A protein surface that mixes nonpolar side chains with charges of both signs poses a double problem: a binder must shield the greasy parts from water while leaving the charged groups either solvated or suitably paired. The site considered here is such a surface, formed by helices and loops of a response regulator transcription factor from Chloroflexota, possibly a single domain of the full protein. All structures and outcomes that follow are computed, so they are forecasts of binding and not measurements.

The target sequence is: MAKILIVDDDVHVTTLLKRFLSSEGYEVTAINQSSKAIQTANSIQPDLIILDLMMPQPDGFKVCRMLREDPNYTKTPILIITALDDSNSRANVFGANDYLTKPFNLDELVARISALLDA

The starting design, a helical minibinder of 81 residues, is: GAAERLARFKRLLRIMRDRLLEEAPLTAEPGRWERETERFINASLSAYLSTDDPGEANRRATEDFLALWRRISRAAEEAAQ

Here is the predicted structure of the unmutated complex.
């Protein structure tokens, strides 16, 4: 059972995603404090990280960089979720593997997770 | 295919329904949030079934869910005062 870590300061988003992805067969840990992202990743050893960009410091750009600077997470898939609807998204530049714009198409979310885990 | 996507959408709607009903306060107008929840669920399924763009219907259902849930959460906080 693949392990997913969700980092997003919006409790409504993390609650929905945790319940939905658990119903899809994933083991899901969700946190609302971005400052706990690395510590939580070390504890659960996720197979994929879903990361919001627009959070209180450290923001998602910083968290993504911190993960990629950690040798344990250089290859772990990171899926960005964001309200930033920018075709030149900075997520594509900072070592993230894919992105999805809020509000979610949850069929698309499942498809992207599956593709990242199979790669 | 389309049948698998519909089944997943129905499962999503059940998750949404259950969460909204868990949050709904009992001390305001009896049954109000249950009725609003069922209206949201029925409208979302109807839109999904009638659309040429089921991905957009899925996205809209998620957006409407979060908006309704925030309204219910606010009502529950007010009822607790």
């Amino acid at each position: 059972m693949a392990k997913i870590l969700i980092v997003d300061d919006d409790v409504h988003v993390t609650t929905l995603l945790k319940r939905f992805l658990s119903s899809e067969g994933y083991e899901v840990t969700a946190i609302n404090q971005s400052s706990k992202a690395i510590q939580t990743a070390n504890s659960i050893q996720p197979d994929l990280i879903i990361l919001d960009l627009m959070m209180p410091q450290p923001d998602g750009f910083k968290v993504c960089r911190m993960l990629r600077e950690d040798p344990n997470y250089t290859k772990t898939p990171i899926l960005i979720i964001t309200a930033l609807d920018d075709s030149n998204s900075r997520a594509n530049v900072f070592g993230a593997n894919d992105y999805l714009t809020k509000p979610f198409n949850l069929d698309e979310l499942v498809a992207r997770i599956s593709a990242l885990l199979d790669a | 295919g389309a049948a698998e996507r519909l089944a997943r959408f129905k499962r999503l709607l059940r998750i949404m329904r259950d969460r909204l009903l868990e949050e709904a306060p009992l001390t305001a107008e009896p049954g109000r949030w249950e009725r609003e929840t069922e209206r949201f669920i029925n409208a979302s399924l109807s839109a999904y079934l009638s659309t040429d763009d089921p991905g957009e219907a899925n996205r809209r259902a998620t957006e409407d869910f979060l908006a309704l849930w925030r309204r219910i959460s606010r009502a529950a906080e007010e009822a607790a005062q």

Each round applies one or more swaps to the template, meaning the best design so far, and is judged against it. The starting design has no reliably predicted position on the target, so at the outset its residues cannot be assigned partners.

Round 1 swaps Glu63 to Val in the binder's third helix. The variant ranks lower and still lacks a dependable pose. Valine removes a charge and suits a helix less well than glutamate, though no contact is available to explain the result.

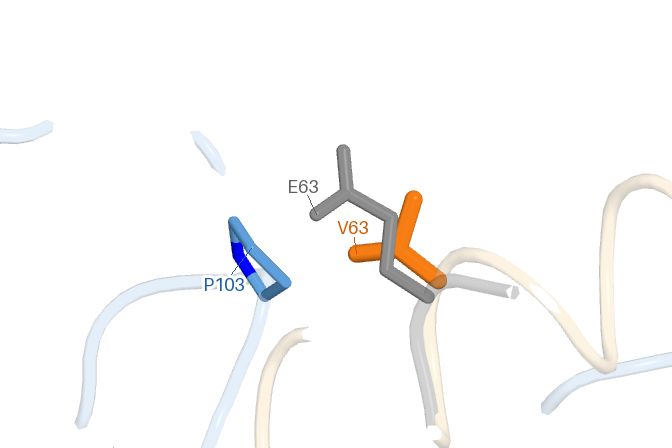
Glu63 to Val near target Pro103, with the old side chain in gray, the new one in orange and target residues in blue. Each close-up shows one of several predicted models, with close polar atoms joined by dashes; the text counts only contacts that most of the models share.

Round 2 changes Arg11 to Tyr in the first helix, replacing a flexible cation with a neutral aromatic ring. The swap is expected to hurt. Neither version is placed with confidence, which leaves the cause open.

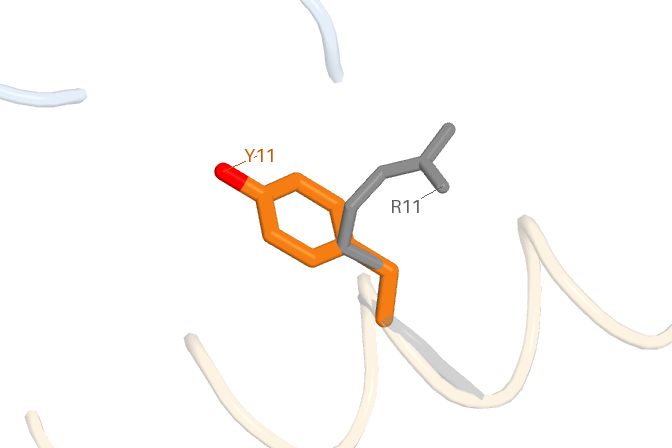
Arg11 to Tyr, with the old binder laid onto the new pose and no target residue close enough to draw.

Round 3 combines Ile15 to Glu in the first helix with Leu66 to His in the third. The pair is a predicted loss, and the pose remains uncertain. Both swaps make a nonpolar position polar, which may remove useful hydrophobic surface, but their effects cannot be separated.

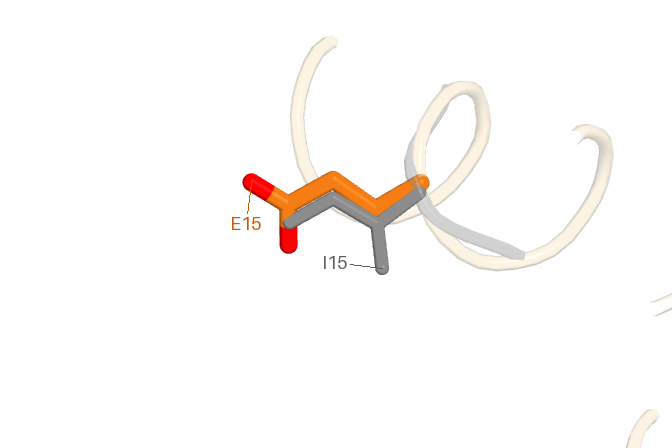
Ile15 to Glu, with the old binder laid onto the new pose and no target residue within drawing range.

In round 4, Glu22 to Met trades an acid in the first helix for an uncharged, flexible chain. The ranking is essentially unchanged. The binder still finds no definite placement, and the template keeps its glutamate.

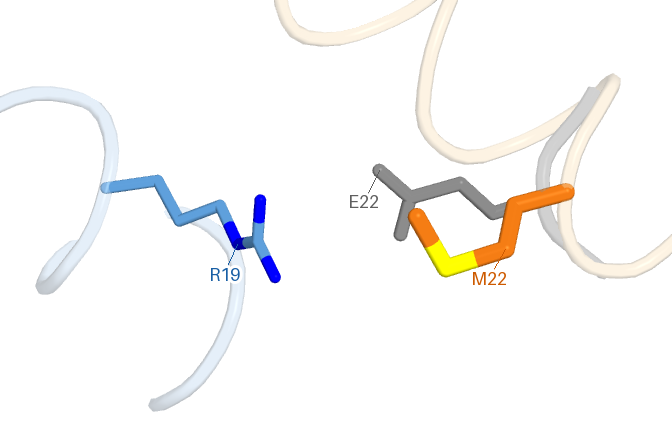
Glu22 to Met, shown with target Arg19.

Round 5 takes Arg59 to Ile in the third helix. This variant is predicted to bind more weakly. Isoleucine is shorter, branched and uncharged, but without a trustworthy pose it is unclear which difference matters.

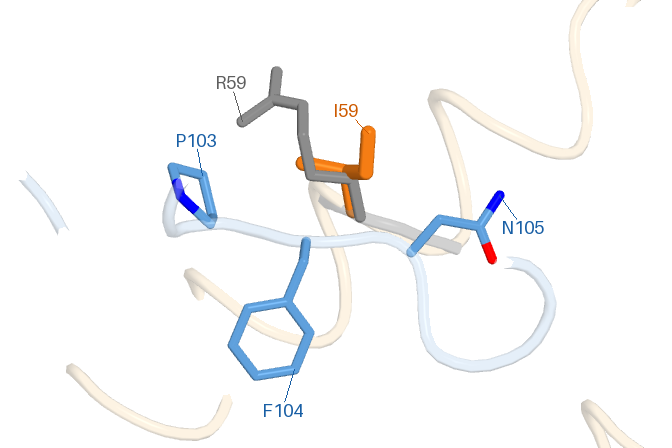
Arg59 to Ile beside target Pro103, Phe104 and Asn105.

Round 6 returns to the first helix with Glu22 to Pro. The design ranks lower and its placement stays unresolved. Since methionine is tolerated here, the likely cause is less the missing charge than proline's inability to donate a helical backbone hydrogen bond.

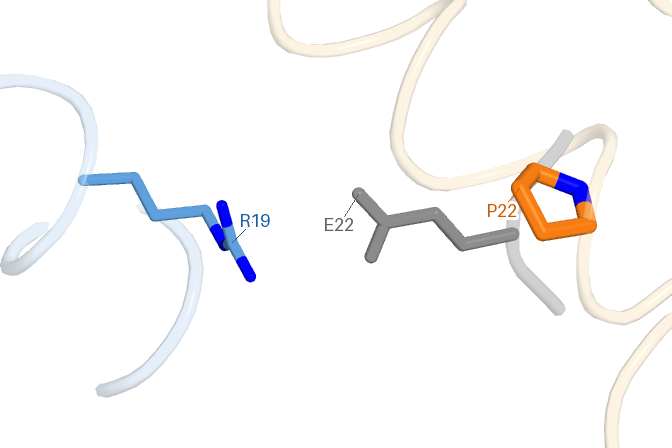
Glu22 to Pro, shown with target Arg19.

Round 7 pairs Arg11 to Gln with Gly55 to Ala, the latter in the third helix. Together they are expected to hurt, and again no firm pose emerges. Neither swap can be blamed individually, and the starting design remains the template.

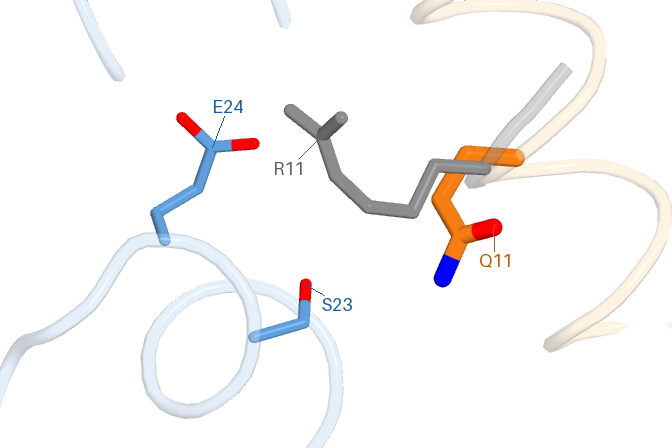
Arg11 to Gln near target Ser23 and Glu24.

Round 8 reverses a charge in the second helix, swapping Glu34 to Arg. The result is a predicted gain, and the variant becomes the template. The binder now has a pose from which contacts can be read, yet Arg34 makes no lasting contact with the target. Its effect is presumably indirect, perhaps through the binder's fold or overall charge.

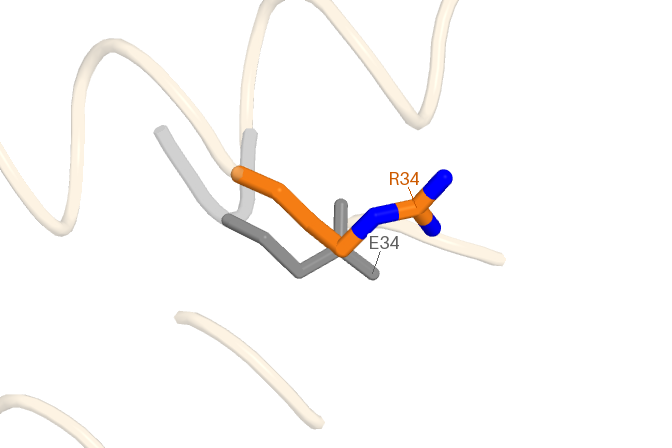
Glu34 to Arg, with no target residue near enough to be drawn.

Round 9 tests Arg11 to Gln alone. In the new template, binder Arg11 forms a salt bridge with target Glu24. The swap is predicted to destabilize the complex severely, and the defined pose disappears. Glutamine can form hydrogen bonds but cannot supply the opposite charge, so the ion pair probably helps to anchor the first helix. The earlier losses with neutral residues at this position agree with that reading.

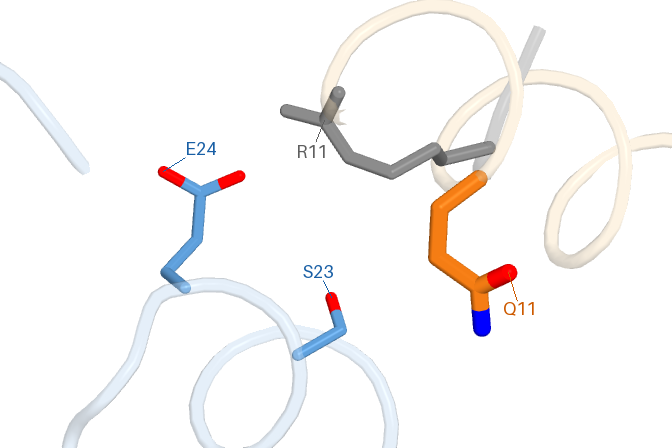
Arg11 to Gln, shown with Ser23 and Glu24 of the target.

Round 10 swaps binder Arg19 to Ile in the first helix. The old side chain lies close to a like charge, the target's own Arg19. The variant is predicted to bind much more tightly and is adopted as the template. Ile19 rests against target Leu16 and Arg19. The swap probably both relieves repulsion and adds nonpolar contact, since the hydrocarbon stem of an arginine can serve as a packing surface.

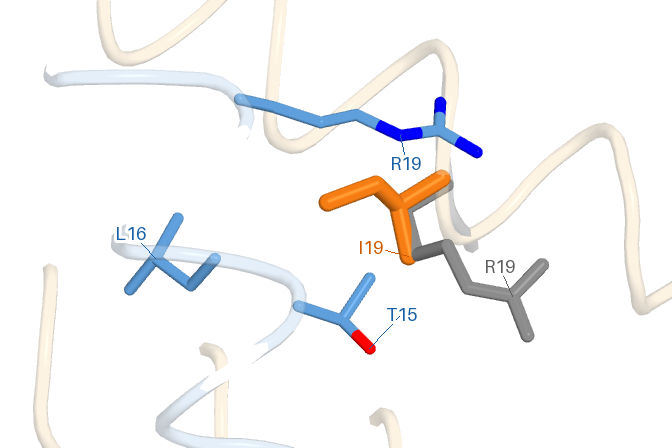
Binder Arg19 to Ile, facing target Thr15, Leu16 and Arg19.

Round 11 changes Ile15 to Gln, one helical turn away, where the isoleucine packs against target Arg19 and Phe20. A large predicted loss follows. Gln15 only grazes those residues and target Ser23. A polar amide is likely a poor cover for the phenylalanine ring, an interpretation consistent with the earlier variant carrying glutamate here.

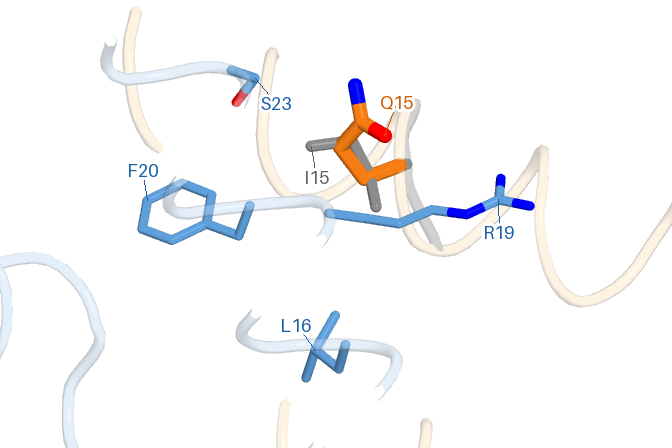
Ile15 to Gln among target Leu16, Arg19, Phe20 and Ser23.

Round 12 makes two swaps in the first helix, Leu12 to Ser and Ile19 to Phe. In the template, Leu12 lies against target Phe20 and Leu106, and Ile19 against target Leu16 and Arg19. The combination ranks lower. Ser12 retains Phe20 but no longer reaches Leu106, while Phe19 keeps the isoleucine's partners and adds target Thr15.

Elsewhere, binder Met16 loses its contact with target Leu16, and binder Glu22 its salt bridge to target Arg19. New hydrogen bonds join the backbone of binder Gly55 to target Asn105, and binder Thr62 to the backbone of target Phe104, but apparently do not compensate. The small serine may leave a gap, or the bulky ring may displace the helix; this round cannot distinguish the two.

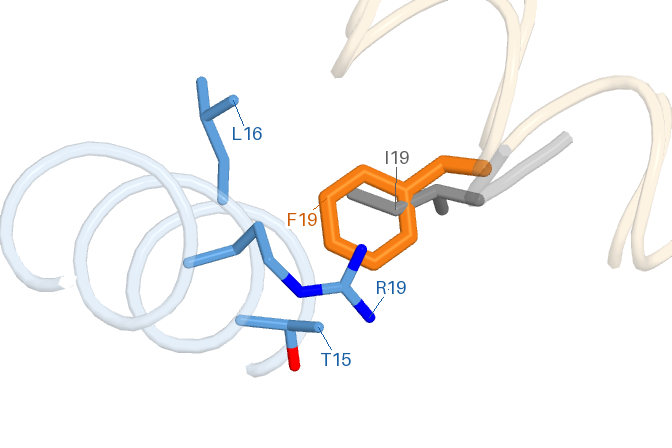
Ile19 to Phe, shown with target Thr15, Leu16 and Arg19.

Round 13 turns to the third helix with Thr62 to Val and Trp69 to Phe. Thr62 only brushes target Leu16, Phe104 and Leu106, whereas Trp69 packs against target His12 and Thr15. The pair is predicted to stabilize the complex, and both swaps enter the template. Val62 settles onto Leu106, and Phe69 keeps both partners of the tryptophan. Binder Ile19 also gains contact with target Thr15, binder Arg59 with target Asn105, and binder Leu66 with target Val13.

Valine resembles threonine with a methyl in place of the hydroxyl, which should suit a leucine neighbor, and the smaller ring may let the helix sit closer. Either swap, or both, could account for the gain.

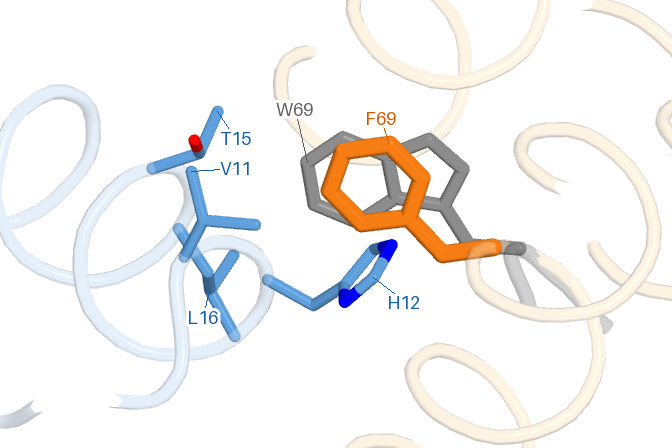
Trp69 to Phe beside target Val11, His12, Thr15 and Leu16.

Round 14 swaps Pro25 to Ala in a binder loop, where the proline has no persistent partner on the target. The prediction hardly moves, and the template is retained. Alanine likewise stays off the interface, suggesting that the loop's rigidity at this point matters little.

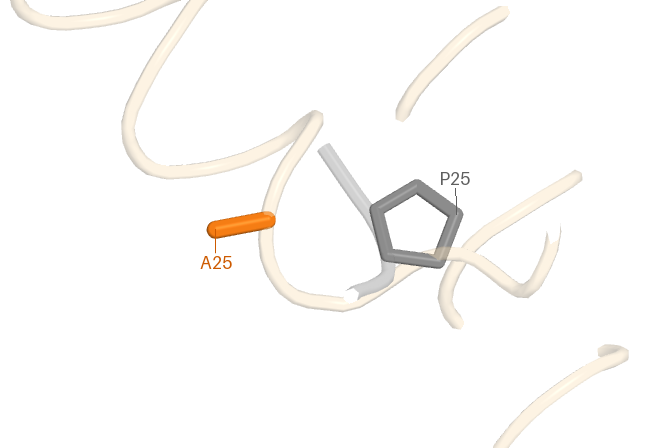
Pro25 to Ala, with the old binder laid onto the new pose and no target residue close enough to show.

Round 15 changes Ser73 to Asn in the third helix. The serine both hydrogen-bonds to target His12 and packs against it. The variant ranks about level with the template and is not carried forward. Asn73 has only glancing contact with the histidine, so the hydrogen bond seems to contribute little, perhaps because water can replace it.

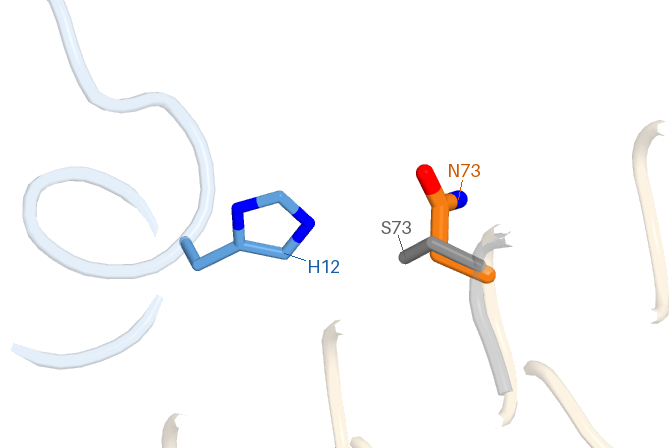
Ser73 to Asn next to target His12.

Round 16 swaps Phe69 to Tyr, adding a hydroxyl to the ring that lies against target His12 and Thr15. The change is predicted to be roughly neutral, so phenylalanine stays. Tyr69 preserves both contacts, although binder Arg59 no longer packs against target Asn105. The shared aromatic ring probably provides what this position needs.

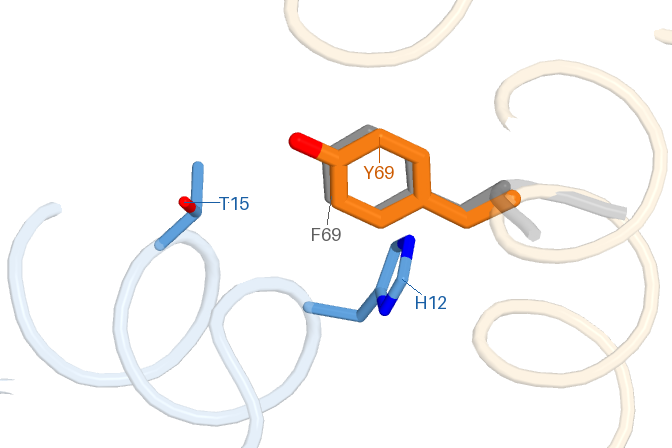
Phe69 to Tyr, shown with target His12 and Thr15.

Round 17 takes Arg70 to Pro in the third helix, where the arginine forms a salt bridge with target Asp10 and packs against target His12. The variant is predicted to bind more weakly. Pro70 holds neither partner, binder Phe69 loses target Thr15, and binder Ser73 loses its hold on His12, although the backbone of binder Gly55 gains a hydrogen bond to target Asn105. The spread of these changes suggests that helix distortion may add to the cost of the lost ion pair.

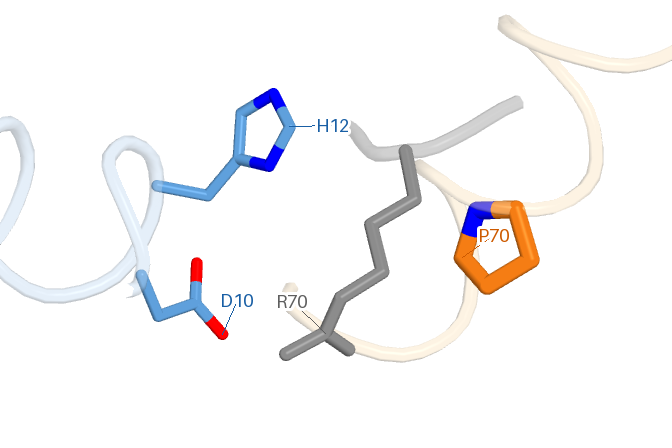
Arg70 to Pro near target Asp10 and His12.

The best design overall is the template from round 13, carrying Glu34 to Arg, Arg19 to Ile, Thr62 to Val and Trp69 to Phe. It ranks far above the starting design, and its interface is predicted with confidence.

Its sequence is: GAAERLARFKRLLRIMRDILLEEAPLTAEPGRWRRETERFINASLSAYLSTDDPGEANRRAVEDFLALFRRISRAAEEAAQ

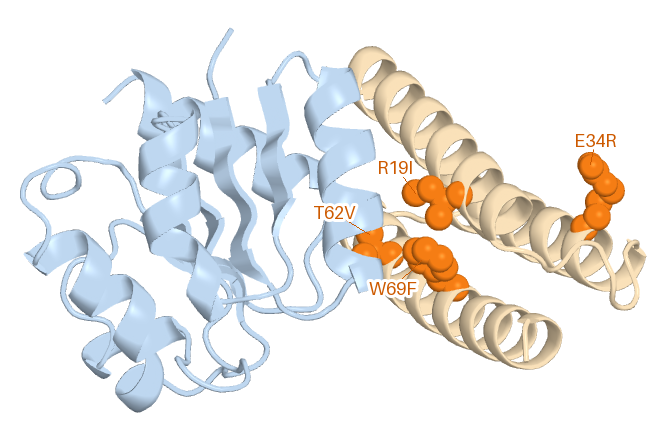
The whole final complex, with the target in pale blue, the binder in pale orange and the side chains that differ from the start as orange spheres.

For this target, the predictions favor a nonpolar center presented by the binder's first and third helices. Binder Leu12, Ile15, Met16, Ile19, Val62 and Phe65 cover target Leu16, Phe20, Leu106 and the adjoining Arg19, with the clearest evidence for hydrophobic side chains at binder positions 15 and 19. Binder Leu66 and Phe69 extend this surface over target His12, Val13 and Thr15, and position 69 accepts either phenylalanine or tyrosine.

Around that center, the modelled interface matches charges. Binder Arg11 opposite target Glu24 is the best-supported pair, followed by binder Arg70 opposite target Asp10. Binder Arg8 also pairs with target Glu24 and Asp107, binder Glu22 pairs with target Arg19, and binder Asn58 and Arg59 meet the target from Pro103 to Leu106, though these contacts are not tested individually in the settled pose. Binder Arg34 is favored without any steady contact, while positions 25 and 73 appear tolerant. The predictions argue against a positive charge facing target Arg19, polar side chains over target Phe20, a neutral residue at binder position 11, and proline within the contacting helices.